# Design review: a nanobody against a RelE/StbE family toxin

The target was a type II toxin-antitoxin system mRNA interferase toxin of the RelE/StbE family, from Candidatus Nomurabacteria.

Target sequence: MKIIPGKKFEKKVAKLPLVVQKALSSKLIIFVSNPFAVVLNNHQLHREKKQYRSINITADYRILYEQYDEDTVRLIDIDTHSNLY

Starting nanobody (VHH), numbered sequentially along the chain: QVQLQESGGGLVQAGDSLRLSCAASGRLDSNTVVGWFRQAPGKEREFVAASDLYDGYDDSVKGRFTISRNNAKNTVYLQMNSLKPEDTAVYYCVAIIYDLKSKSDKGEFFFYWGQGTQVTVSS

This is the structural model for those sequences.
């Protein structure tokens, strides 16, 4: 599986506390093995964002991603759950 | 590019302890997350532990397994205590590295897997 961060995602993650950045990496390790592991709370978004899926990074932080093809995921955004939804 | 080599596996009895090692050929900085996975015969590979501040252990191993690292030796460890027959599996280490140097100015997350070490726990 290839994981390709978008420019918006890269800029936002670079400004986050290191603890959140490490949590992101840990969850990506889980994600590559099992994208639907319970800890990730992977779910599709609604309405105009239904091409995106969300996974949990911390209690508050989420990422949005898009399944580009069978083997490639694009990371779209990262923020707190209240700022994303 | 990083190559990972696991060691420390073996045959032990239930209740015993083992310490697995994951040695890296390239330098792992303190921000590189390293994880451990395992795969039992006929099962999918499952997450065991990762070096971070959040949810660093699968529930089945919490309190029994501890991940640690020695940056000077470029090595990550998995201390496995109170081993059970259900812990029998091939154990893999994995590193995730974000690297700009292999692409133009676009980055990619790279996953580097070890070859695995067998752990067998007899009852």

All structures and changes in binding described here were predicted by computation, and none was measured.

## CDR1 and CDR2 at the edge of the interface

The first mutant, N31S+Y54W, was predicted to be neutral. In the binder's CDR1, N31 had rested against target K22, which the shorter serine only grazed. In CDR2, Y54 had lain against target T58, whereas tryptophan found no lasting partner. Neither original contact seemed to contribute much, and the starting design remained the parent sequence.

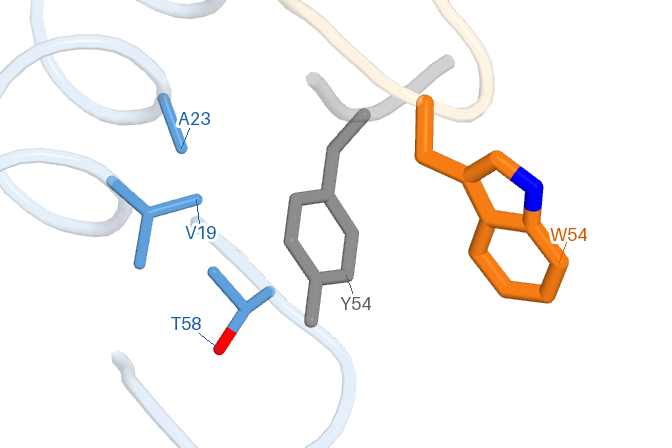
Y54W with target V19, A23 and T58, showing the old side chain in gray, the new one in orange and target residues in blue. Each close-up shows one of several predicted models, with close polar atoms joined by dashes; the description keeps to bonds found in a majority of the models.

Y54F alone was predicted to be harmless, but brought no gain and was not kept. Removing the hydroxyl left a ring without steady contact with the target, again suggesting that packing on target T58 was dispensable.

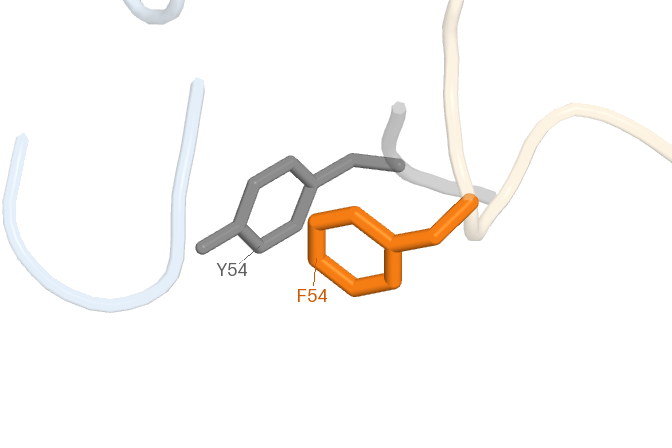
Y54F, with the old binder laid onto the new pose and no target residue close enough to draw.

## CDR3 and the approach to target I29

The double substitution V94Y+Y98N in CDR3 was predicted to be deleterious. Binder V94 had just brushed target I29, while Y98 had packed against target P5 and E10 and hydrogen-bonded to the latter. The mutant could not be placed reliably on the target. Crowding by the bulky tyrosine at 94 and lost contacts at 98 were both plausible causes, and they could not be separated.

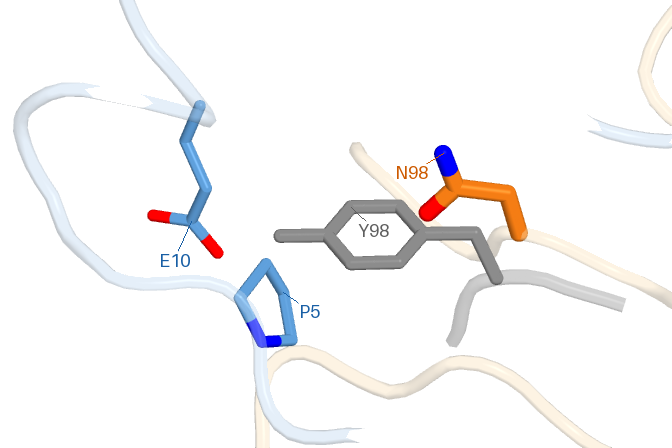
Y98N with target P5 and E10, the mutant laid onto the earlier design's pose.

K101D, also in CDR3, was predicted to be beneficial and entered the parent sequence. Neither lysine nor aspartate held a steady contact with the target, so the contacts did not explain the gain. A more negative loop might have suited the target's lysine-rich N-terminal region at longer range.

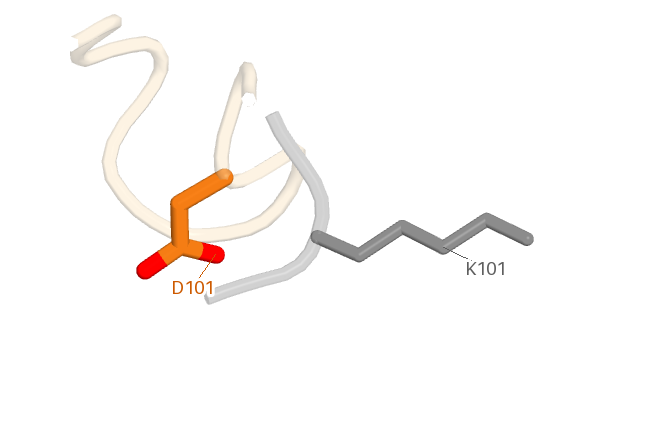
K101D, with no target residue near enough to be shown.

For G35D+D105T, the prediction was strongly harmful, and no dependable pose emerged. G35 in the binder's CDR1 had lightly touched target I29, so aspartate may have forced bulk and charge against a nonpolar surface. In CDR3, D105 had made a backbone hydrogen bond and a salt bridge with target K7, and uncharged threonine could not supply that bridge. Either substitution could have contributed.

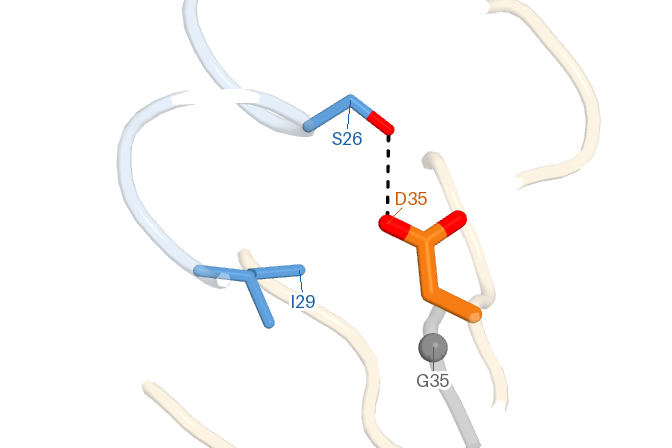
G35D with target S26 and I29.

## The target helix from L18 to S33 and its neighboring strand

N31I+L53R was predicted to be highly deleterious. In the parent sequence, N31 had leaned on target L18 and K22, and L53 of CDR2 on target S26. The mutant had no reliable bound arrangement. A long, positive arginine near target K22 and K27 was a reasonable suspect, although this pair did not isolate it.

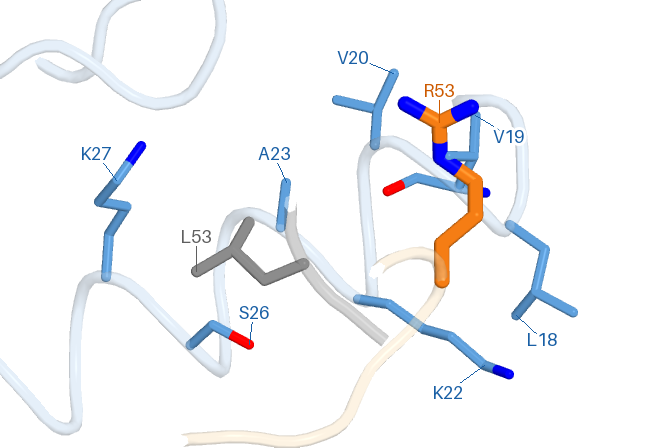
L53R laid onto the earlier design's pose, with target residues including L18, K22, S26 and K27.

The CDR3 substitution F111D was predicted to be very harmful. The binder's phenylalanine had sat against target I3, L28, I29 and V32, a hydrophobic patch formed by strand and helix. With aspartate, the complex could not be modelled confidently. The likely reason was that a small charged group could neither cover this patch nor recover the cost of shedding its water there.

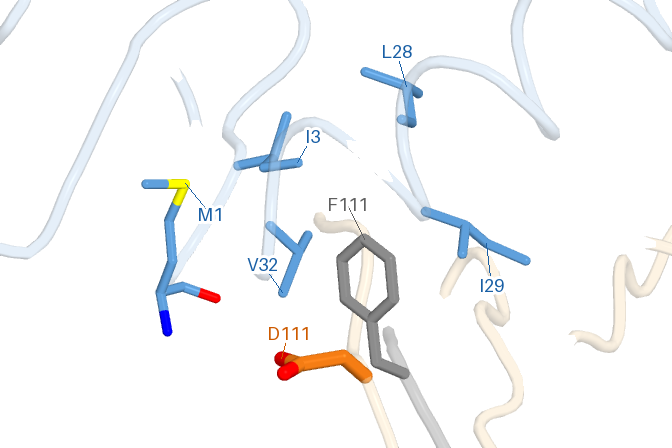
F111D with target M1, I3, L28, I29 and V32.

L53V was predicted to be strongly beneficial and joined K101D in the parent sequence. Leucine had packed against target S26, and valine kept that contact while also engaging target K22. Its shorter, beta-branched side chain may have let CDR2 settle more snugly against the helix, where the lysine's hydrocarbon stem offered a nonpolar surface.

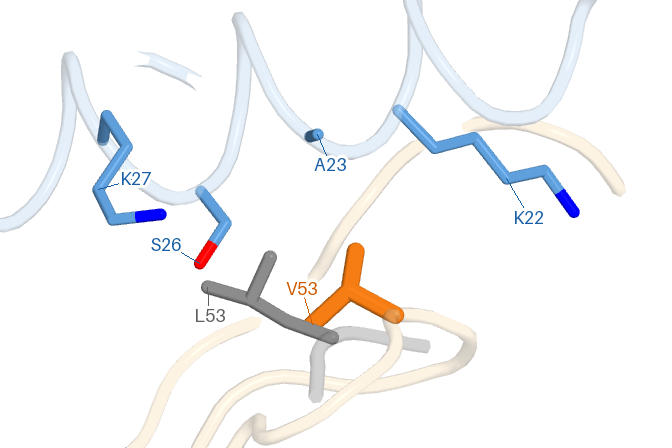
L53V with target K22, A23, S26 and K27.

At the same position, V53R was predicted to be severely deleterious. Arginine gave up valine's contacts with target K22 and S26 and lay against target L18 instead. Binder framework residue F37 picked up target I30, but binder N31 lost its packing on target K22, as did binder Y98 on target E10. Arginine's length and charge apparently disturbed the fit well beyond its own site.

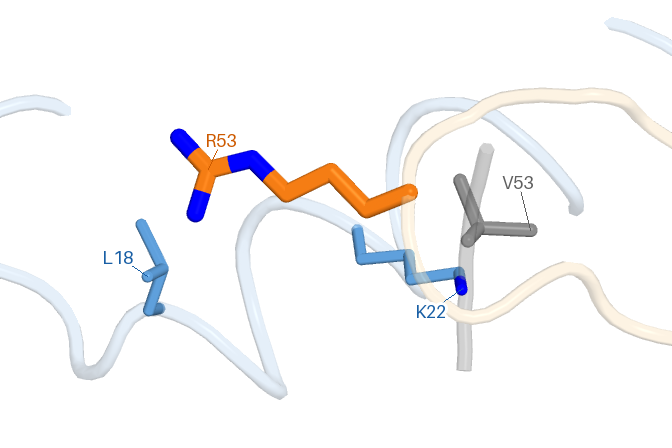
V53R with target L18 and K22, the old binder laid onto the new pose.

## CDR3 beside target K7, E10 and K11

Y98E+D105L was predicted to be very helpful, and both substitutions were carried forward. At binder position 98, tyrosine's packing and hydrogen bond gave way to a glutamate close to the like charge of target E10, ordinarily an unfavorable arrangement. At 105, the hydrogen bond and salt bridge to target K7 were replaced by leucine packing against target K7 and K11. Binder L100 also came to rest on target E10. Nonpolar contact along the stems of these charged side chains may have outweighed the losses, but neither substitution could be credited alone.

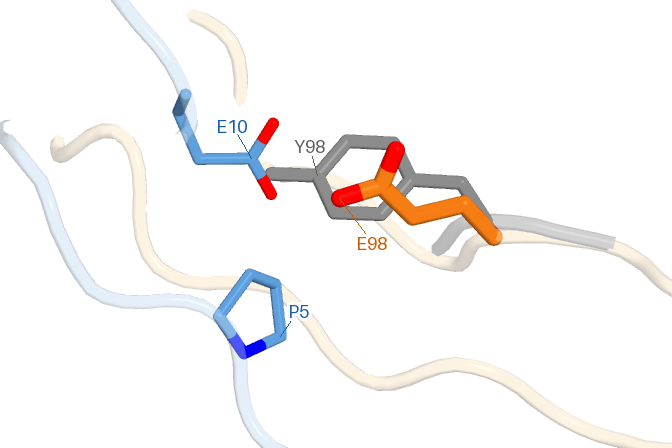
Y98E with target P5 and E10.

The neighboring substitution S104L was predicted to be harmful. Serine and leucine alike only skimmed target K7, so the contacts offered no clear explanation. Leucine may have added exposed hydrophobic surface or altered the loop's preferred shape.

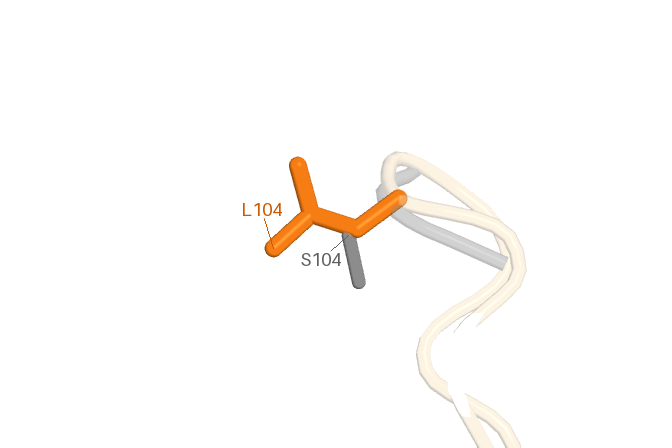
S104L, with no target residue within drawing distance.

## The hydrophobic patch around target I3 and L28

N31R+F109I was predicted to be strongly deleterious. Binder R31 retained target L18 but let go of target K22. In CDR3, I109 preserved the backbone-to-backbone hydrogen bond with target I3 and the packing on target I3 and P5, yet missed target L28 and L75, which phenylalanine had reached. Binder E108 gained target K2, while binder E98 and L100 drew away from target E10 and binder L105 from target K11. Underfilling the patch was one plausible cause, and a positive charge near target K22 was another.

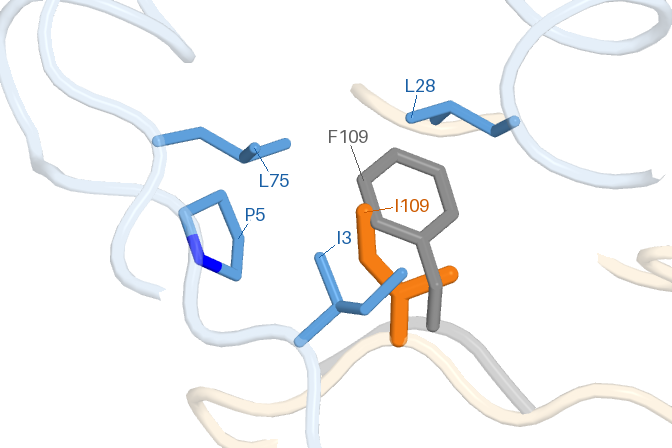
F109I with target I3, P5, L28 and L75.

Repeated on the updated parent sequence, F111D was again predicted to be very harmful. This time the binder adopted a shifted pose. Aspartate hydrogen-bonded to the backbone of target M1 and, of phenylalanine's partners, kept only target V32. Binder V33 and F47 gained target I29 and binder I96 gained target V32, but CDR1 lost packing on target L18 and K22. The new contacts evidently did not make up for the missing ring.

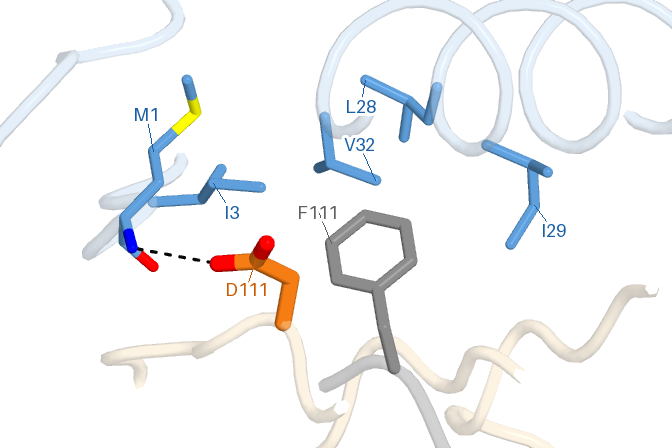
F111D shown beside target M1, I3, L28, I29 and V32.

The prediction for V33I+F109L was severely deleterious, with no trustworthy pose. V33 in the binder's CDR1 had fitted against target K22 and S25, and binder F109 had spanned target I3, P5, L28 and L75. Both substitutions preserved hydrophobicity, which suggested that shape mattered at one or both sites.

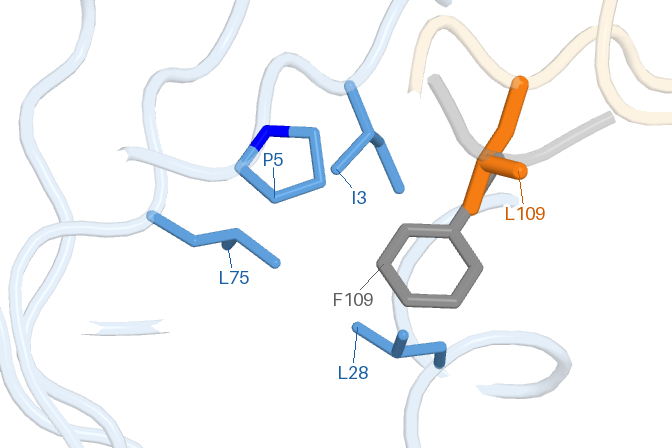
F109L with target I3, P5, L28 and L75.

## CDR2 and the margin of CDR3

V53R, now in the presence of E98 and L105, was once more predicted to be highly harmful. Valine had nestled against target K22 and S26, whereas the arginine mutant could not be positioned with confidence. Every mutant carrying R53 had fared badly, consistent with a site that suited a compact, uncharged side chain.

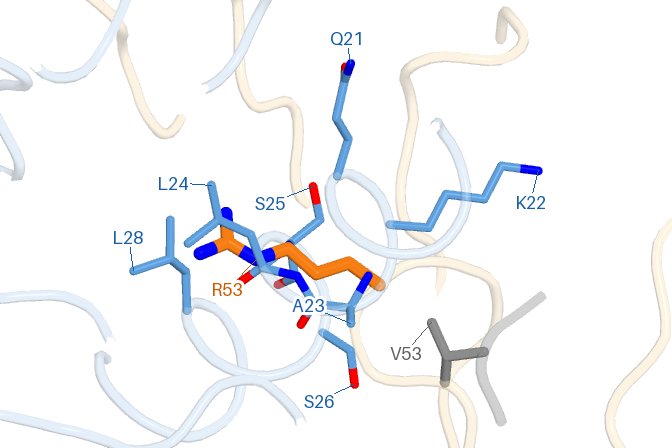
V53R laid onto the earlier design's pose, with target residues including K22, A23, S25 and S26.

Y54F+F110Q was predicted to be strongly deleterious. Neither binder position, in CDR2 and CDR3 respectively, had a persistent target contact before or after. Elsewhere, binder L100 slipped off target E10 and binder L105 off target K11, while binder E108 gained target K2. The effect therefore appeared indirect, perhaps through a change in the shape of CDR3.

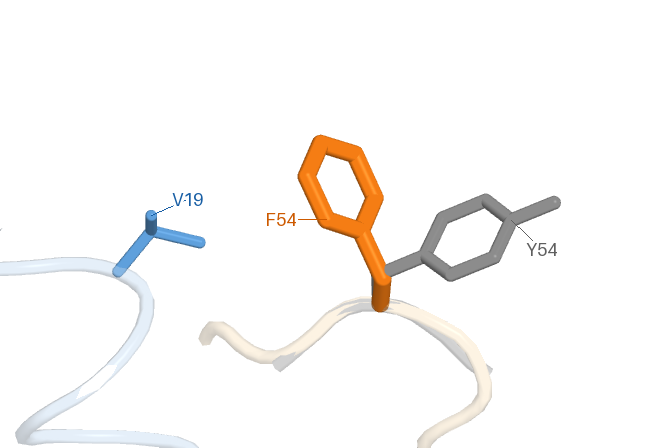
Y54F with target V19.

On its own in the same parent sequence, Y54F was predicted to be neutral and was not adopted. Neither ring engaged the target steadily. This pointed to F110Q as the damaging member of the preceding pair, possibly because binder F110 supported the loop that presented its neighbors F109 and F111.

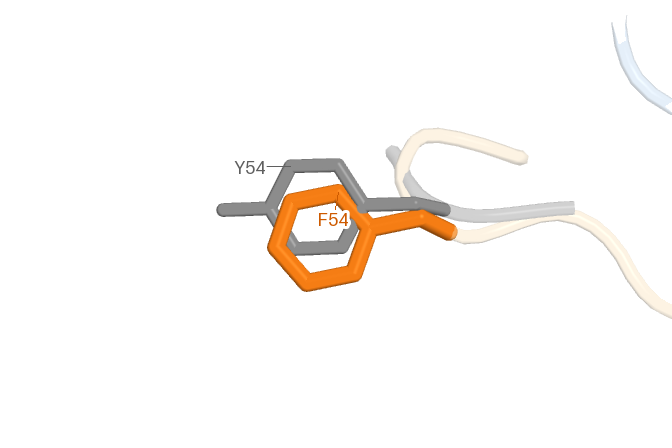
Y54F, with no target residue close enough to appear.

## The interface as a whole

The best design carried L53V+Y98E+K101D+D105L. It was predicted to bind far better than the starting nanobody, and its interface was modelled with confidence.

Final sequence: QVQLQESGGGLVQAGDSLRLSCAASGRLDSNTVVGWFRQAPGKEREFVAASDVYDGYDDSVKGRFTISRNNAKNTVYLQMNSLKPEDTAVYYCVAIIEDLDSKSLKGEFFFYWGQGTQVTVSS

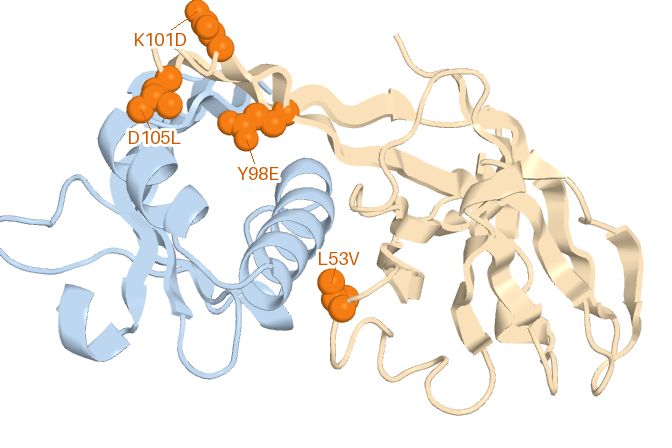
The whole final complex, with the target in pale blue, the binder in pale orange and the side chains that differ from the start as orange spheres.

The predictions favored large hydrophobic side chains on the patch between the target's strand and helix. Binder F111 covered target I3, L28, I29 and V32, and did not tolerate aspartate. Binder F109 paired its backbone with target I3 and reached target P5, L28 and L75; phenylalanine looked preferable there too, although its replacements were tested only alongside other substitutions. Binder F37, F47, V94 and I96 extended the nonpolar contact around target I29 and I30.

Around target K22 and S26, the favored side chains were compact, notably valine at binder position 53. It was accompanied by binder N31 and V33, and by D52 in a salt bridge with target K22. Near target K7, E10 and K11, the predictions favored leucine packing from binder positions 100 and 105, obtained together with E98, and preferred aspartate to lysine at 101.

Binder position 54 accepted other aromatic residues without benefit. The predictions argued against arginine at 53, aspartate at 111, leucine at 104 and, by inference, glutamine at 110, where even a side chain without steady target contact appeared worth preserving.